User: The target is the putative HNH nuclease YajD from Escherichia coli O6:H1.

Target sequence: MAIIPKNYARLESGYREKALKIYPWVCGRCSREFVYSNLRELTVHHIDHDHTNNPEDGSNWELLCLYCHDHEHSKYTEADQYGTTVIAGEDAQKDVGEAKYNPFADLKAMMNKKK

Starting minibinder: SPPPPTPGELAAMQREFEAVIKRAERYFMRIWGRILEEGERMLRQGASPEEAARFLREMMAKLQRIFMRFLEEHLDLIFNQ

Computed backbone of the complex, before any changes:
Amino acid sequence: MAIIPKNYARLESGYREKALKIYPWVCGRCSREFVYSNLRELTVHHIDHDHTNNPEDGSNWELLCLYCHDHEHSKYTEADQYGTTVIAGEDAQKDVGEAKYNPFADLKAMMNKKK
Amino acid sequence: SPPPPTPGELAAMQREFEAVIKRAERYFMRIWGRILEEGERMLRQGASPEEAARFLREMMAKLQRIFMRFLEEHLDLIFNQ
């Protein structure tokens, strides 16, 4: 039985604190919104499944509620038998028309005004 | 009151906020893509076009509100606090 190093918990919390500062507290799959009182139910998922890959810009992180996190973990465990799991999500993202329909574009313009 | 930022400091703050906007937009567009996927699945499973459209409108409004609140909070953090 290996003894867990004293700094192990600190390493785990480092990227969580960063992710919660740079991303909205919203599950990236089901859109459930979180607040301080239930924030512990919002987890950090590593998109490439490599928890040692923690780019400073947060590009490898996604926030998931416990349910969506467990569901994704189950698919990853089962997917090793099927190889690459092809989920329709890529097609849906590509099928947003000519990529010009962006529900957030007008809101960006509003935020660009001087404060 | 504190002195106004120098031109260089202001430029850096504007770049920081721009990065926040880009990151948020990318994140919410991924969620929106999955919501569109769900709307299409509803239609394939027999939901009416009106039912699917209402779902998309309600989810779009929800995401837009959260997106704005997130950006407003970061704007305040970067420029005012």
């Amino acid at each position: 039985m290996a003894i867990i190093p004293k700094n192990y918990a600190r390493l785990e919390s480092g990227y969580r604190e960063k992710a919660l500062k740079i991303y909205p507290w919203v599950c990236g799959r089901c859109s459930r919104e979180f607040v301080y009182s239930n924030l512990r139910e919002l987890t950090v998922h590593h998109i490439d499944h490599d928890h040692t890959n923690n780019p400073e810009d947060g590009s490898n992180w996604e926030l998931l509620c416990l349910y969506c996190h467990d569901h994704e973990h189950s698919k990853y465990t089962e997917a090793d038998q099927y190889g690459t799991t092809v989920i329709a999500g890529e097609d849906a993202q590509k099928d947003v028309g000519e990529a010009k329909y962006n529900p957030f574009a007008d809101l960006k313009a509003m935020m660009n005004k001087k404060k | 009151s504190p002195p106004p930022p120098t031109p260089g400091e202001l430029a850096a703050m504007q770049r920081e906020f721009e990065a926040v906007i880009k990151r948020a937009e990318r994140y919410f567009m991924r969620i929106w893509g999955r919501i569109l996927e769900e709307g299409e699945r509803m239609l394939r499973q027999g939901a009416s076009p009106e039912e699917a459209a209402r779902f998309l409108r309600e989810m779009m409004a929800k995401l837009q509100r959260i997106f704005m609140r997130f950006l407003e909070e970061h704007l305040d953090l970067i420029f005012n606090q």

All structures and binding effects here are computed, not measured.

In the first round, is F17L+Y27Q likely to harm binding? Binder F17 touches target M111, while binder Y27 lies against target Y23, P24 and E62 and hydrogen-bonds to the target backbone.

Expert: Yes, likely very harmful. No reliable pose emerges. Losing the well-connected tyrosine is a plausible cause, though the two replacements cannot be separated.

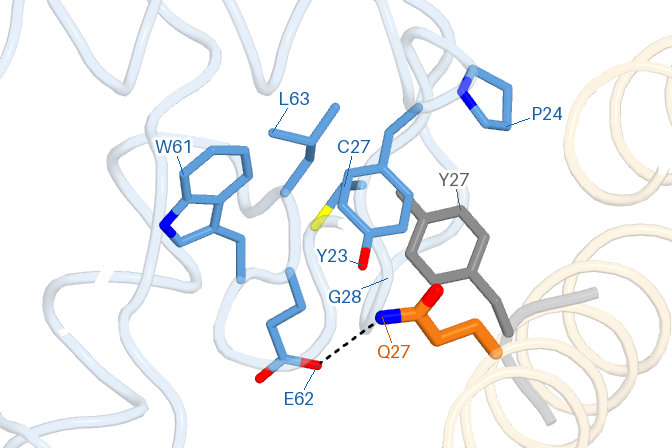
Y27Q near target Y23, P24 and E62, with the old side chain gray, the new one orange and target residues blue. These views use one predicted model apiece and draw its polar contacts as dashes; the text follows the consensus of the predictions, so the two can differ.

User: Binder R30 forms a salt bridge with target E62, and binder E37 grazes target A92. Is R30L+E37L expected to enhance or reduce affinity?

Expert: Expected to reduce it. The binder shifts, with L30 against target E62 and L37 against target V86. Leucine cannot pair with a carboxylate, which may explain the loss.

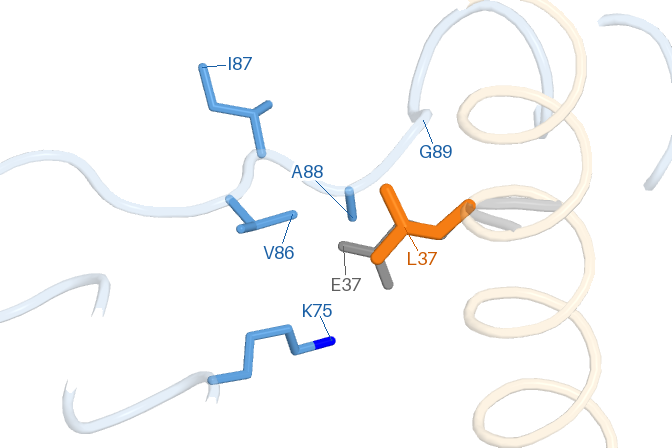
E37L near target V86, with the old binder laid onto the new pose.

User: Binder I21 rests on target K108, and binder K62 hydrogen-bonds to target S31. Does I21V+K62Q bind more tightly than the running best?

Expert: No, about as tightly, by prediction. Valine still reaches target K108 and glutamine keeps the bond to the target S31 backbone, apparently preserving enough. The start remains the running best.

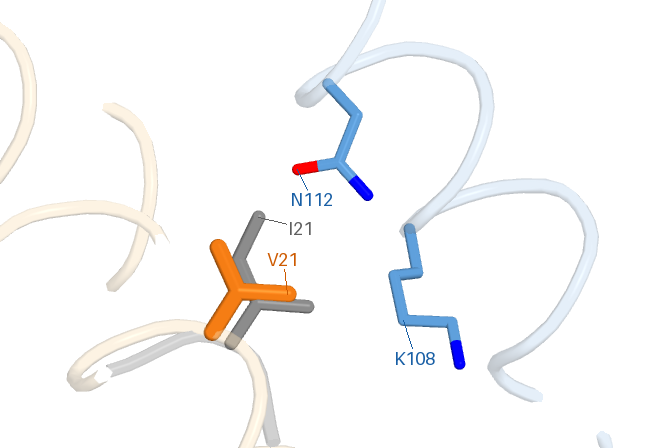
I21V beside target K108 and N112.

User: Is F17W+K62L+E72F likely to hurt binding? Binder F17 and E72 both touch target M111, and binder K62 bonds to target S31.

Expert: No, likely neutral, and it is not kept. In a shifted pose, tryptophan adds a hydrogen bond to target N112 and phenylalanine reaches target K114, perhaps offsetting the lost S31 bonds.

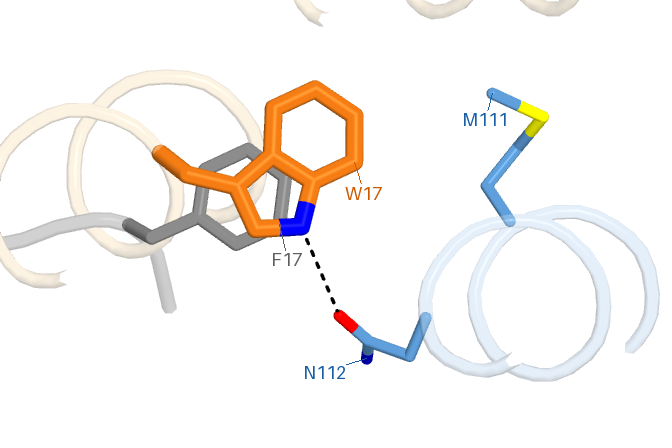
F17W beside target M111 and N112.

User: Binder R23 lies against target I22 and Y23. Binder E25 hydrogen-bonds to target N102 and pairs with K108. Should R23W+E25L raise or lower affinity?

Expert: It is expected to lower it sharply. Tryptophan meets target I22 and D57, but leucine finds no stable partner and the binder moves. Removing the polar link at position 25 may contribute.

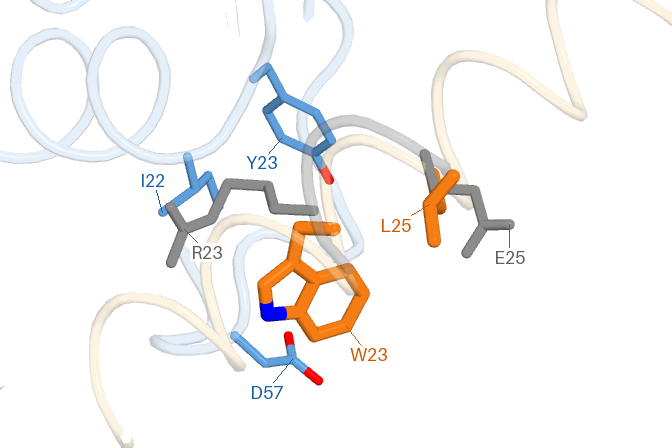
R23W+E25L with target I22, Y23 and D57, the old binder overlaid on the new pose.

User: Does K62L+N80I tighten binding? Binder K62 bonds to target S31, while binder N80 has no lasting contact.

Expert: No, predicted binding is far weaker, with no dependable pose. K62L was tolerated earlier, so N80I or the combination may be responsible, but the contacts do not explain it.

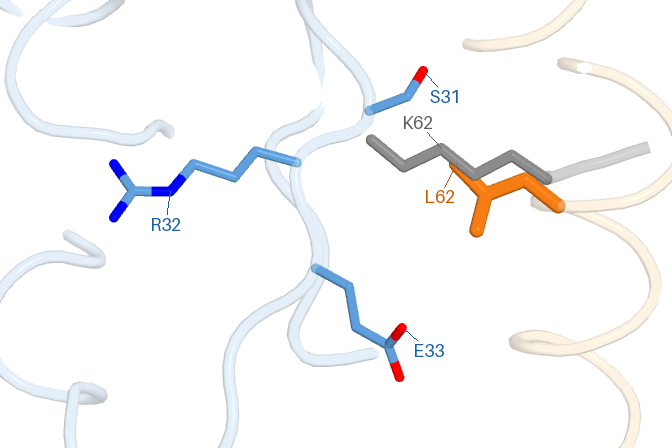
K62L near target S31 and E33.

User: Is E25D+L36W likely to be harmful? Binder E25 engages target N102 and K108, and binder L36 brushes target V96.

Expert: Yes, likely harmful. Aspartate keeps both partners and tryptophan reaches target E98 and A99, but the pose shifts and some contacts with target Y23 and P24 disappear. Either the shorter acid or the bulky ring could displace the helix.

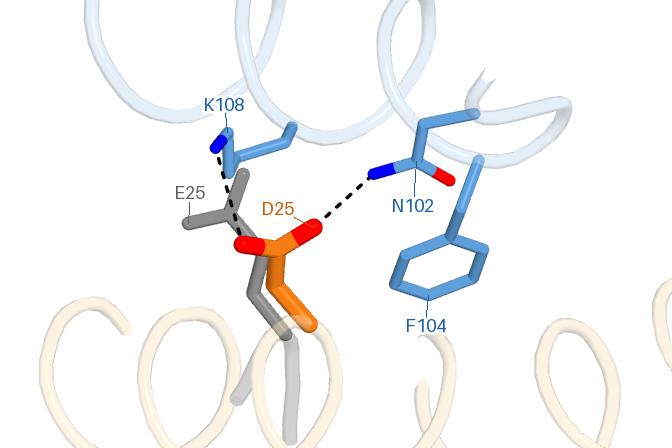
E25D beside target N102 and K108.

User: Binder I35 has no steady partner, and binder R69 pairs with target E33. Is I35Q+R69K expected to be affinity-enhancing or affinity-reducing?

Expert: Expected to be enhancing, and it becomes the running best. Glutamine hydrogen-bonds to the target R29 backbone, which an isoleucine side chain cannot do. That may supply the gain, while binder R65 takes over the salt bridge to target E33.

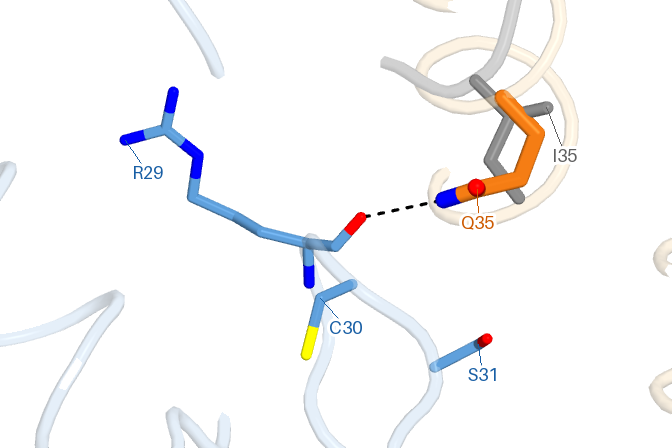
I35Q beside target R29, C30 and S31.

User: Binder Q14 grazes target K115, and binder M60 touches target Y101 and P103. Binder R34 bonds to target G28 and E62 but sits near target R29. Does Q14E+R34F+M60L bind more tightly than the running best?

Expert: Yes, slightly more tightly in the prediction, so all three carry forward. Phenylalanine lies against target R29 and K94, leucine retains target P103, and glutamate has no steady contact. Relieving repulsion between the arginines may outweigh the lost bonds.

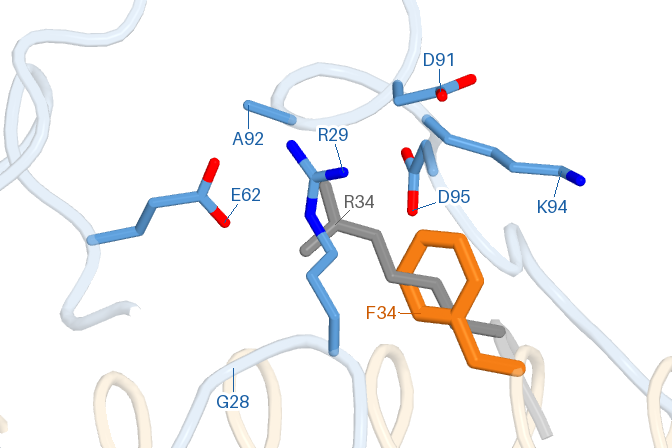
R34F near target R29, E62 and K94.

User: Is I21L+K22D likely to harm binding? Binder I21 touches target K108, and binder K22 has no stable partner.

Expert: No, likely slightly beneficial, and both are kept. Leucine stays against target K108 while aspartate forms a salt bridge with it. An acid plausibly suits this neighbor better than another lysine does.

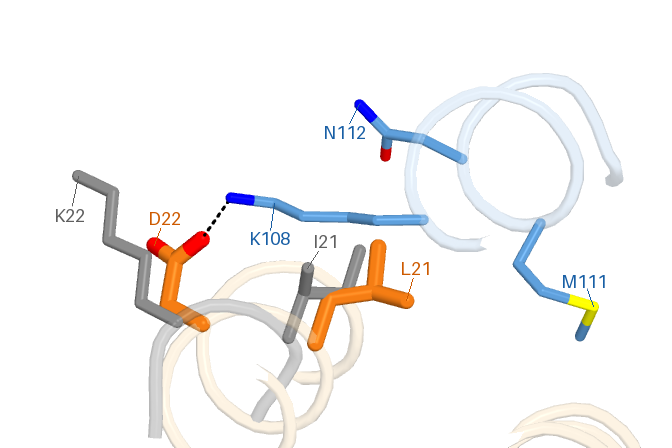
I21L+K22D near target K108.

User: Binder R23 contacts target I22 and Y23, and binder L71 contacts target M111. Should R23K+L71V enhance or reduce affinity?

Expert: A slight reduction is expected. Both positions keep their partners, and lysine adds a bond to the target D57 backbone. However, binder Y27 loses its bonds to target V26 and G28, a possible indirect cost.

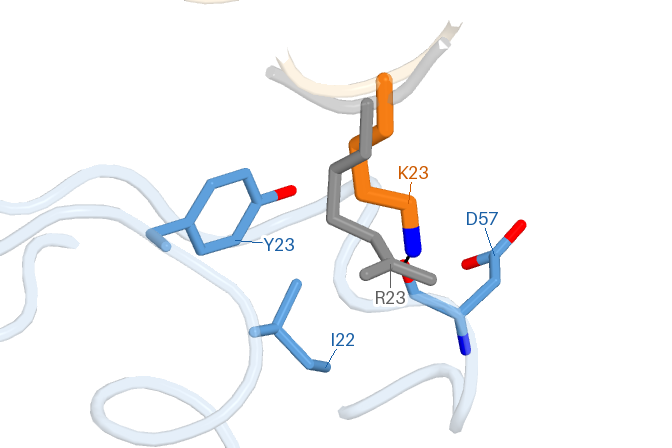
R23K beside target I22, Y23 and D57.

User: Binder D22, W32 and K62 engage target K108, P103 and S31, respectively. Does D22Q+W32T+K62N bind more tightly?

Expert: No, modelled binding is about the same, so the running best stands. The salt bridge from position 22 and the hydrogen bonds from 62 vanish, while threonine touches target V96. New contacts elsewhere, with target C30, S31 and K94, may compensate.

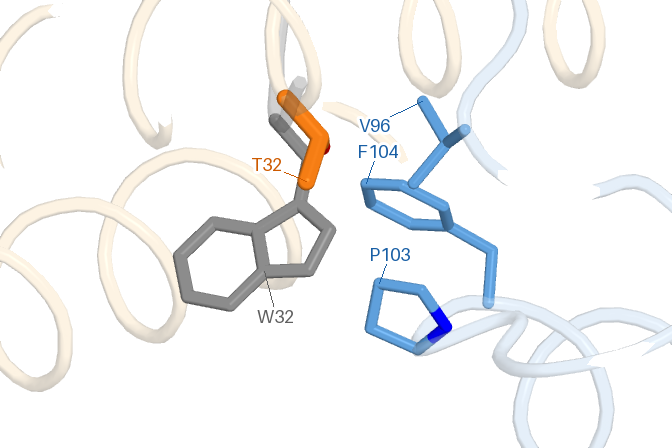
W32T near target V96, P103 and F104.

User: Binder L21 rests on target K108, and binder L71 on target M111. Is L21Q+L71I likely to be detrimental?

Expert: Yes, likely a little. Isoleucine adds target F104, but glutamine only skims target K108, which also loses its salt bridge to binder D22. The lysine's hydrocarbon stem may prefer a nonpolar neighbor, consistent with isoleucine, valine and leucine all being tolerated at 21.

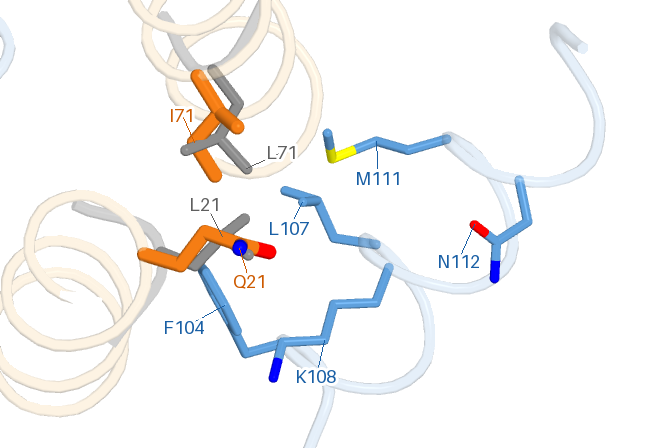
L21Q+L71I near target F104, K108 and M111.

User: Binder F70 sits against target Y23 and P24, and binder E72 against target M111. Which way is F70W+E72L expected to move affinity?

Expert: It is expected to fall. Tryptophan adds target I22 and leucine adds target K114, so their own contacts do not explain the drop. Elsewhere, binder E37 approaches target D95, possibly causing repulsion.

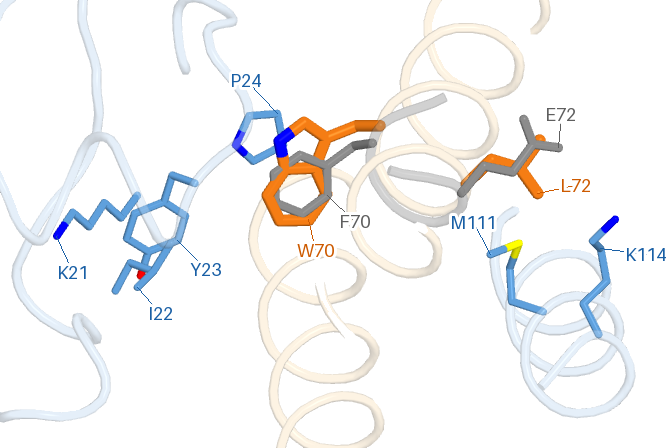
F70W+E72L near target I22, Y23, P24, M111 and K114.

User: Binder F17 touches target M111, binder I31 touches target G28 and S31, and binder M68 touches target L107 and M111. Does F17M+I31H+M68L bind more tightly than the running best?

Expert: Yes, slightly, by prediction, and it becomes the running best. Histidine hydrogen-bonds to target S31 and the C27 backbone, methionine meets target K115, and leucine adds target M110. A polar ring seems suited to this loop, though no replacement can be credited alone.

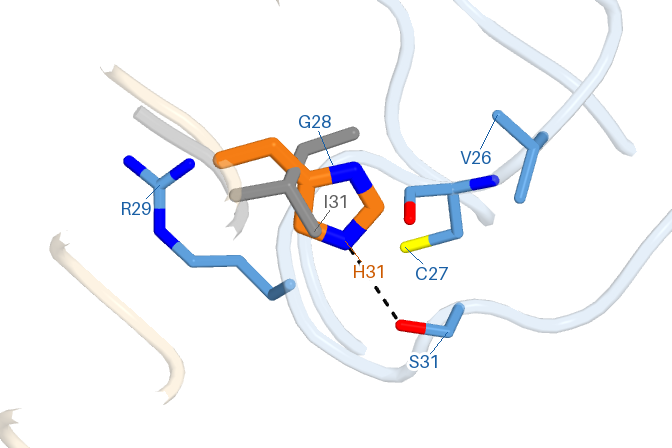
I31H beside target V26, C27, G28 and S31.

User: Binder W32 covers target P103 and F104, binder F34 touches target R29, and binder H74 bonds to the target K21 backbone. Is W32S+F34Y+H74Q likely to harm binding?

Expert: Yes, likely harmful. Glutamine keeps the backbone bond and tyrosine adds a hydrogen bond to target R29, but serine merely grazes target Y101. Lost tryptophan packing may matter, although threonine was tolerated there in another combination, leaving the cause uncertain.

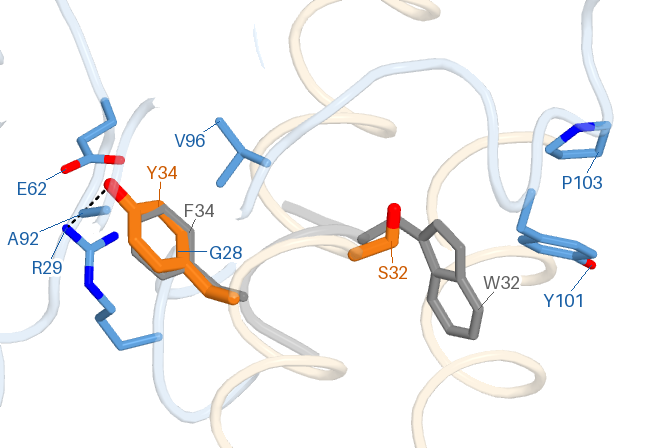
W32S+F34Y near target R29, V96, Y101 and P103.

User: Binder M17 meets target K115, binder E25 engages target N102 and K108, and binder L68 contacts target L107, M110 and M111. Is M17Q+E25S+L68I expected to enhance or reduce affinity?

Expert: Expected to do neither, and it is not kept. The pose shifts, glutamine meets target M111, and isoleucine has no steady partner. Serine preserves the bond to target N102 while binder E18 pairs with target K108, which may cushion the change.

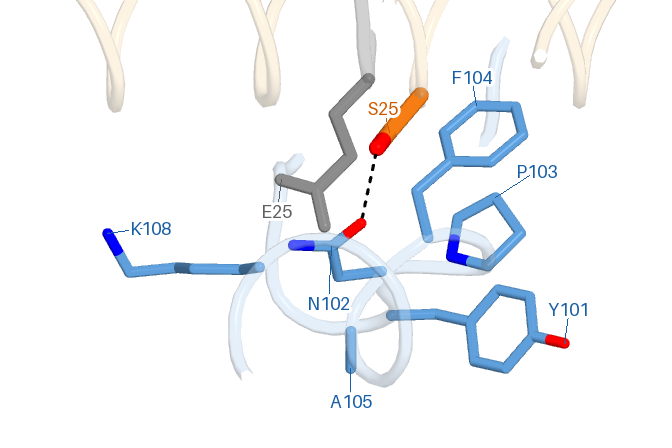
E25S near target N102, P103 and K108.

User: Which design ranks highest overall?

Expert: The one carrying Q14E+F17M+I21L+K22D+I31H+R34F+I35Q+M60L+M68L+R69K, which is predicted to bind far better than the start.

Its sequence: SPPPPTPGELAAMEREMEAVLDRAERYFMRHWGFQLEEGERMLRQGASPEEAARFLREMLAKLQRIFLKFLEEHLDLIFNQ

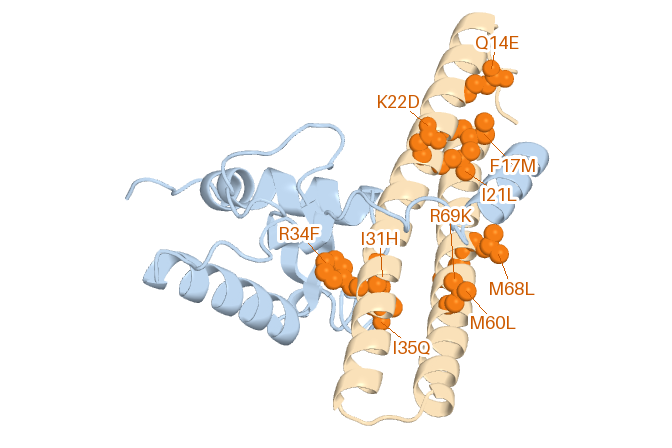
The final complex, with the target pale blue, the binder pale orange and side chains that differ from the start as orange spheres.

User: What does this target want from a binder?

Expert: The predictions favor a nonpolar face against target P103, F104, L107 and M111, supplied by binder F28, M29, W32, L60, L63, F67, L68 and L71. The aromatic binder residues Y27 and F70 cover target Y23 and P24.

Around that core, they favor hydrogen-bonding side chains at binder 31 and 35 for the target loop from C27 to S31, and phenylalanine at 34 beside target R29. Binder R30 complements target E62. Target K108 is best served by an aliphatic residue at binder 21 with acids nearby, and binder 25 should be able to hydrogen-bond to target N102.

They disfavor variants that remove the ring at binder 27, put leucine at 25 or 30, or place tryptophan at 23, 36 or 70. Each of those replacements came with another, so the individual preferences remain inferences.